# Reading mutations in a minibinder for YgiN

The target is the quinol monooxygenase YgiN from Geodermatophilus, or possibly one domain of it.

Target sequence: MSLLVIHLCWTDAGPEELARLQRLLPPVRLLREGPCLHRRTWPSGSRVLGIEVWGDDDAARRHLDELPLDSVAAGLEAPTVVVLVFPEAYRSVLPIVVGTTGEDRDVLSPFAAASARR

Starting design, a 66-residue minibinder: MEKRLENGIIVRGYFAPFSKRSFYVTEFYFNGELLFRYSAQATESEREEAEKALIERGRKLVEAHQ

Folding the sequences together gives this model.
């Protein structure tokens, strides 16, 4: 089995958009079972960054198909998407990617590094 | 595409569809074993930038996993 880690970046997103987004896409603590195992979104400058973990390819695909509509409902354009897929045997990398403490600075997001350099 | 990195990591790159999107996919191998795939939504014209960014990020993930 494989795990999908989905990194998201919404531009031009403020506190109101973040609040709406979090109502539509509620946080998920790291679960052992379920299609969506983890979800966090947080502000980063004028952007909102997100990370999700999915254990089911079909559920992740349906979520990504619907994501532009959820984004518009929150007042945002569709996010930029980066996907990391690793086999179950490489699962030990997951705490490094999602951060063990739940702090935003502990998340290994490709968008945070790119944003900092611009 | 296929490239060899300095730590014996082999990277393969290709486009693949996922969720009605076109992704540029990089696969990271060590000793013939797939470690992970790292992909970003990209068009053909964005290929070189996406490839460079994904290789840089994948290299950092390998280092962090050490």

All structures and outcomes here are computed, and none has been tested experimentally.

The binder's fourth strand pairs with a target strand, its R37, S39 and Q41 making backbone hydrogen bonds to the target's V85, V83 and V81. On one side, the binder's F18, S19 and R21 meet a target helix around R61, L64 and D65. On the other, the binder's helix lies against the target's L84, Y90, V93 and I96. Each mutant alters one binder residue in the best design so far and is compared with that design.

## 1. L to K at position 34

Problem: L34, on the fourth strand, only grazes the target's P87. What happens when it becomes a charged lysine?

Solution: Predicted binding is essentially unchanged, and the mutation is not kept. K34 makes no lasting contact with the target, and the leucine probably had little to lose.

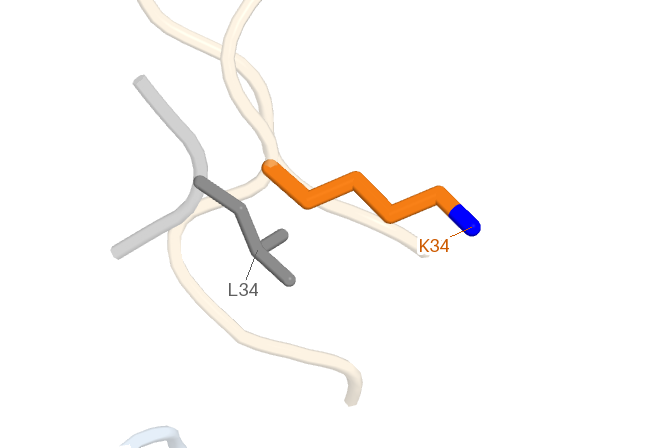
L to K at position 34, with the old side chain gray and the new one orange; target residues, blue in these close-ups, are too distant to appear. Each close-up shows one of several predicted models, with close polar atoms joined by dashes; the text goes by what most predictions agree on, which may be fewer bonds.

## 2. S to L at position 39

Problem: S39 hydrogen-bonds to the backbone of the target's V83 through both its backbone and its side chain. How does leucine compare?

Solution: The mutation is predicted to boost binding and is carried forward. L39 preserves the strand pairing and rests against V83. This nonpolar contact seems to outweigh losing the serine's side-chain bond, along with the binder's S19 bond to the target's D65 backbone and its H65 contact with the target's Y90.

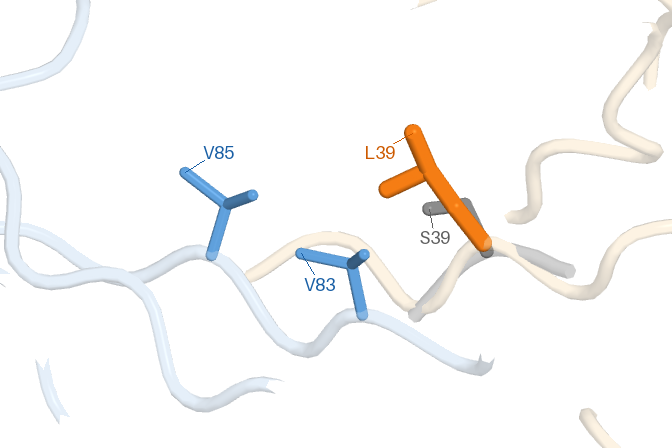
S to L at position 39, beside the target's V83 and V85.

## 3. L to W at position 39

Problem: L39 now pairs with and leans on the target's V83. What does the larger tryptophan do here?

Solution: It is computed to be highly unfavorable, so leucine stays. The mutant cannot be placed reliably on the target. The rigid double ring may be too bulky to let the strands meet.

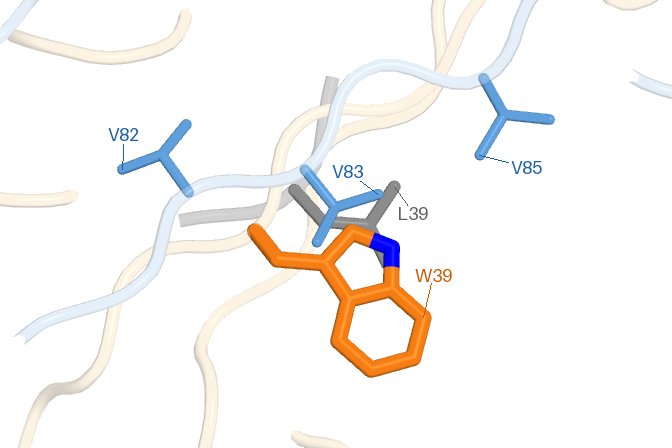
L to W at position 39, with the target's V82, V83 and V85.

## 4. R to F at position 57

Problem: R57, in the binder's helix, touches the target's P110. How does an aromatic ring fare in its place?

Solution: The change is predicted to diminish binding and is dropped. F57 reaches the target's L108, S109 and P110, and the binder's L61 picks up the target's F86. These added contacts do not explain the decline.

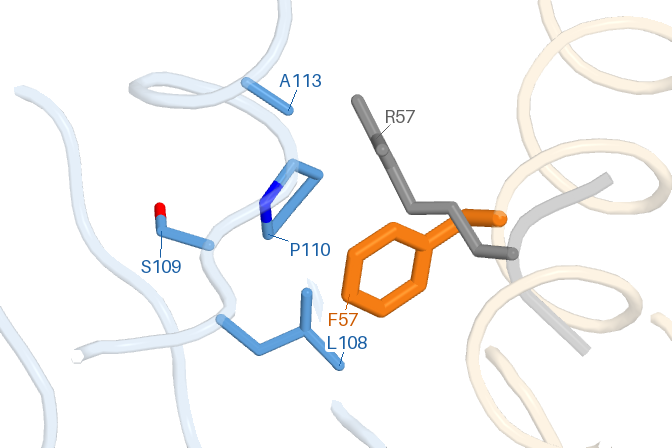
R to F at position 57, near the target's L108, S109, P110 and A113.

## 5. L to Y at position 61

Problem: The binder's L61 extends from the helix to the target's L84. What follows from substituting tyrosine?

Solution: Tyrosine is predicted to diminish binding sharply and is rejected. No trustworthy binding arrangement emerges. A longer ring with a polar tip plausibly fits poorly in this nonpolar space.

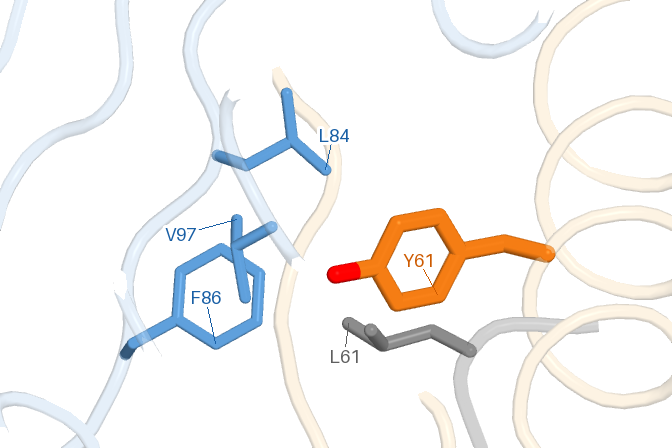
L to Y at position 61, with the target's L84, F86 and V97.

## 6. F to I at position 18

Problem: F18, on the second strand, lies against R61 and L64 of the target helix. How does isoleucine perform?

Solution: This mutant is computed to be unfavorable and is set aside. I18 only brushes the target's R61. The binder's S19 loses its bond to that residue's backbone and its contact with L64, while the binder's K20 leaves the target's D65. The broad ring may steady the whole neighboring loop.

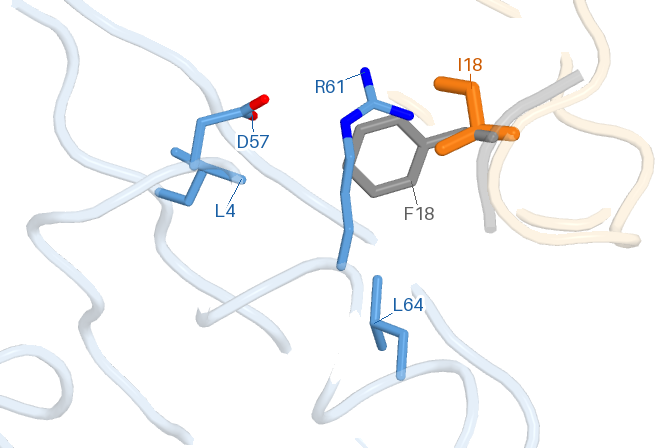
F to I at position 18, among the target's L4, D57, R61 and L64.

## 7. E to R at position 33

Problem: E33, on the fourth strand, hydrogen-bonds to the target's Y90. What does reversing its charge do?

Solution: Arginine is predicted to diminish binding, so glutamate remains. R33 finds no steady partner on the target. A carboxylate readily accepts a hydrogen bond from a tyrosine hydroxyl, whereas arginine is a donor, which likely explains the loss.

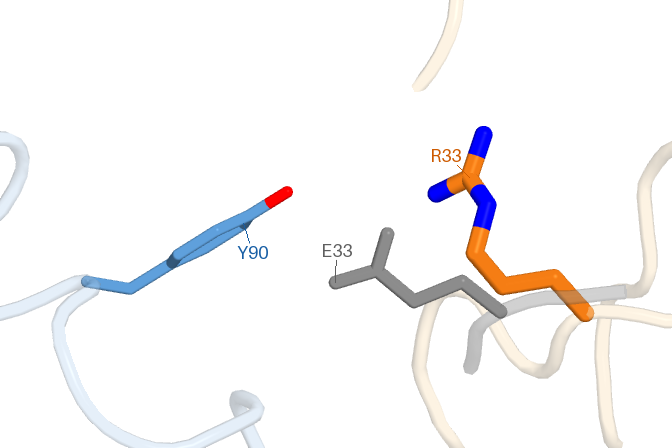
E to R at position 33, next to the target's Y90.

## 8. F to L at position 23

Problem: F23, on the third strand, covers the target's V81 and V83. What is the effect of leucine, smaller but still hydrophobic?

Solution: The mutation is computed to be very unfavorable and is discarded. The complex can no longer be modelled with confidence. Leucine perhaps lacks the breadth to span both valines.

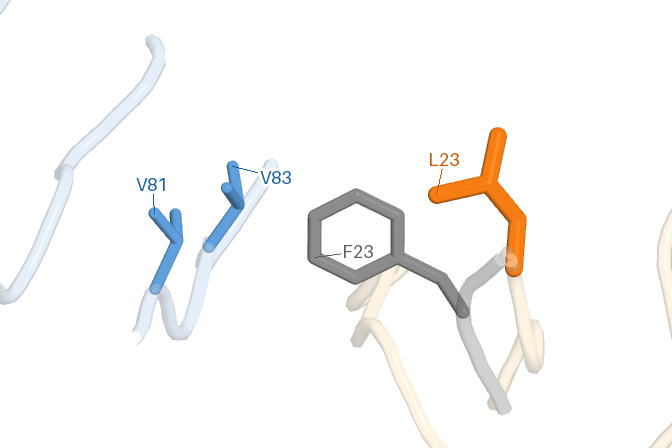
L replacing F at position 23, with the mutant laid onto the earlier design's pose by the target's V81 and V83.

## 9. L to I at position 39

Problem: L39 contacts the target's V83 through backbone and side chain. How does its isomer compare?

Solution: Isoleucine is predicted to diminish binding, and leucine is retained. The mutant's placement is uncertain. Taken with serine and tryptophan, this suggests that the site prefers a medium nonpolar side chain that branches away from the backbone.

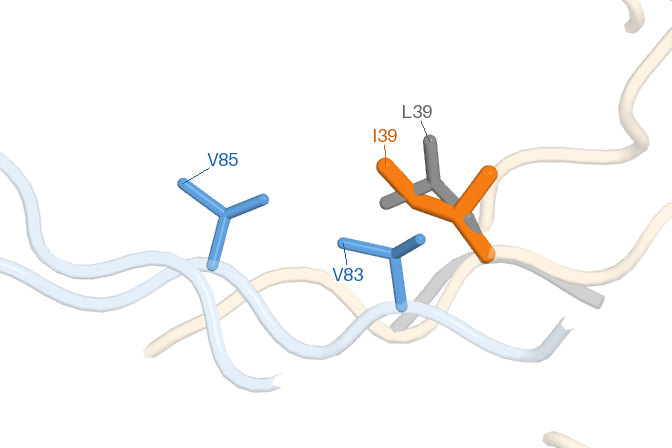
L to I at position 39, beside the target's V83 and V85.

## 10. Y to T at position 38

Problem: Y38, on the pairing strand, lies across the target's V82 and L84. What happens with threonine, a common strand residue?

Solution: A large, unfavorable change is computed, and tyrosine stays. No dependable pose is found. Threonine is probably too short to cover the same surface.

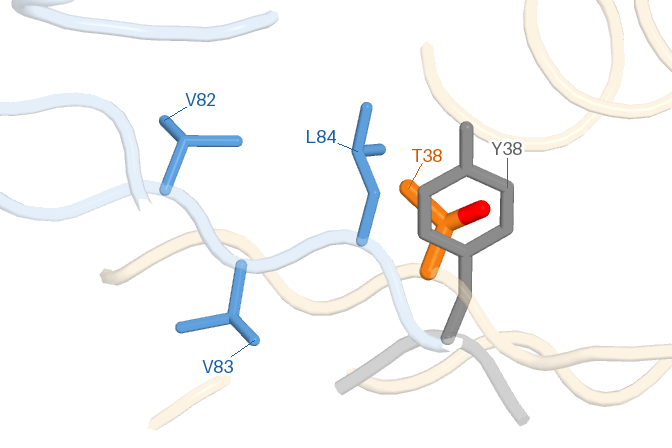
Y to T at position 38, with the target's V82, V83 and L84.

## 11. F to M at position 18

Problem: F18 rests on the target's R61 and L64. What does a long, flexible methionine do there?

Solution: It is predicted to diminish binding greatly and is not adopted. The model cannot settle the mutant on the target. With isoleucine also falling short, the flat aromatic ring appears to matter beyond hydrophobicity alone.

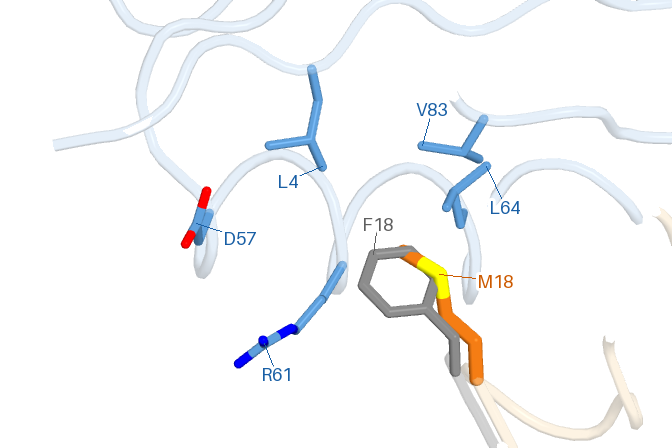
F to M at position 18, among the target's L4, D57, R61, L64 and V83.

## 12. K to W at position 60

Problem: K60, in the binder's helix, has no consistent contact with the target. What does tryptophan change?

Solution: The mutation is computed to be favorable, giving a new best design so far. W60 reaches the target's I96 and L108, and the binder's L61 gains contact with the target's V93. The large ring likely covers nonpolar surface that lysine left unused.

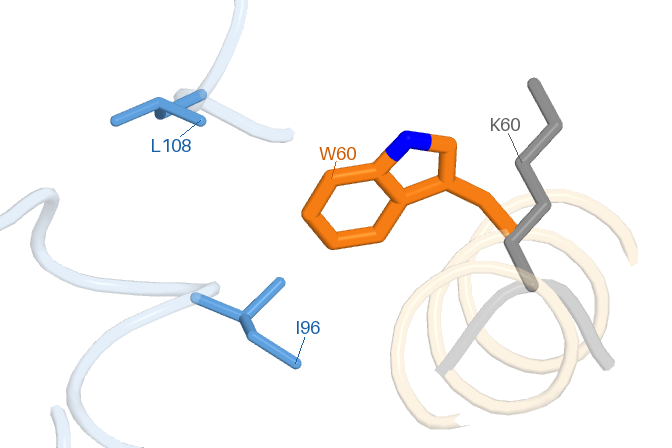
K to W at position 60, with the target's I96 and L108.

## 13. H to F at position 65

Problem: The binder's H65, near the end of its helix, touches the target's Y90 and V93 and hydrogen-bonds to its S92. How does a nonpolar ring compare?

Solution: Phenylalanine is predicted to boost binding and is carried forward. F65 nestles among the target's F86, Y90 and V93. The S92 bond goes, as do contacts from the binder's L35, R37 and L61 to the target's Y90, V85 and V93, respectively. A better match to this hydrophobic cluster apparently compensates.

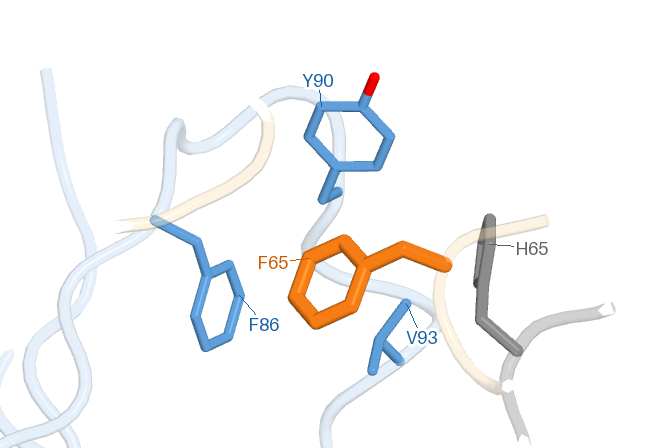
H to F at position 65, with the old binder laid onto the new pose by the target's F86, Y90 and V93.

## 14. Y to V at position 38

Problem: Y38 spans the target's V82 and L84. How does valine, shaped like threonine but nonpolar, fare?

Solution: Valine is predicted to diminish binding severely and is dropped. V38 reaches only L84. The binder's F23 and F36 lose the target's V83 and L84, respectively, although its A53 gains the target's F111. Both small replacements do badly, which points to a need for size.

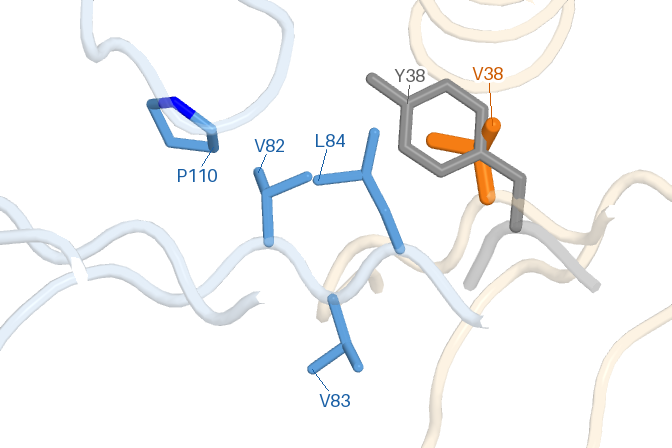
Y to V at position 38, with the target's V82, V83, L84 and P110.

## 15. L to Q at position 54

Problem: L54, in the binder's helix, makes no regular contact with the target. What comes of a polar glutamine?

Solution: The change is computed to be unfavorable, so leucine stays. Q54 does not engage the target either, but the binder's L61 loses the target's L84, and F65 loses the target's F86 and Y90. Leucine may help hold the helix in position.

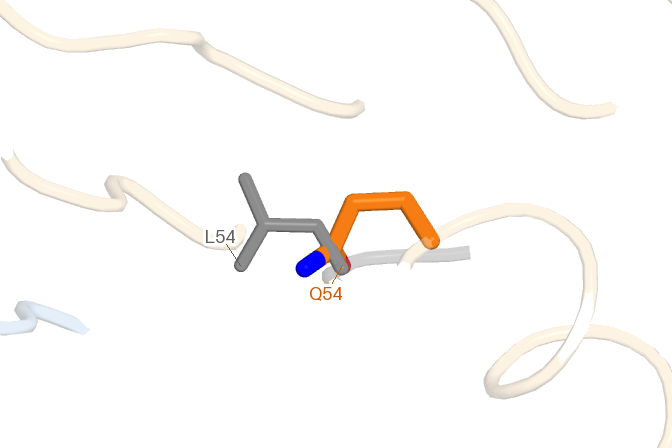
L to Q at position 54, with no target residue near enough to draw.

## 16. K to L at position 20

Problem: K20, in a binder loop, touches the target's D65. What happens when leucine removes the charge?

Solution: The predicted effect is neutral, and lysine is kept. L20 still touches D65 and adds a hydrogen bond to it through its backbone. The positive charge seems dispensable here.

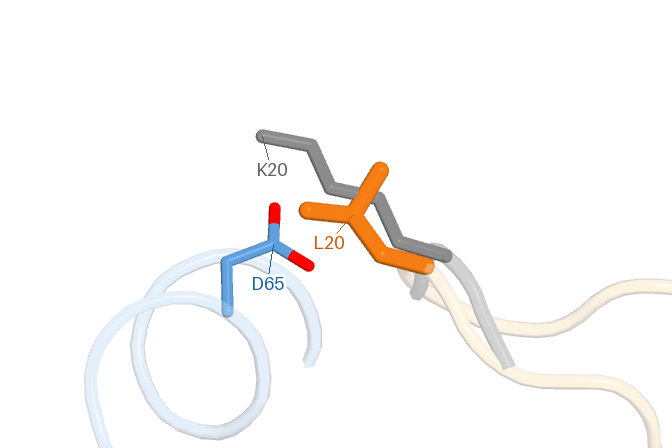
K to L at position 20, beside the target's D65.

## The resulting design

The best design overall carries S to L at position 39, K to W at position 60 and H to F at position 65. It is predicted to bind far better than the start, with a confidently modelled interface.

Final sequence: MEKRLENGIIVRGYFAPFSKRSFYVTEFYFNGELLFRYLAQATESEREEAEKALIERGRWLVEAFQ

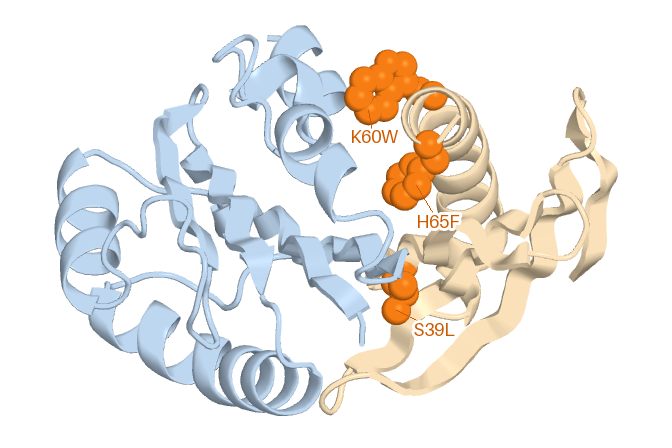
The final complex, with the target pale blue, the binder pale orange and the side chains that differ from the start as orange spheres.

## What this target wants

The predictions favor a binder strand that pairs through positions 37, 39 and 41 with the target's V85, V83 and V81, surrounded by well-fitted hydrophobic side chains. On the binder, they favor leucine at 39, a large ring at 38 over the target's V82 and L84, phenylalanine at 23 over its V81 and V83, and phenylalanine at 18 against its R61 and L64. Glutamate at 33 supplies an acceptor for the target's Y90.

Along the binder's helix, they favor leucine at 61 against the target's L84 and phenylalanine at 65 among its F86, Y90 and V93. Tryptophan at 60 is also favored, though its contacts do not persist in the final model.

They argue against shrinking the rings at 18, 23 and 38, using tryptophan or isoleucine at 39, placing tyrosine at 61 or phenylalanine at 57, reversing the charge at 33, or making 54 polar. Positions 20 and 34 tolerate the changes tried.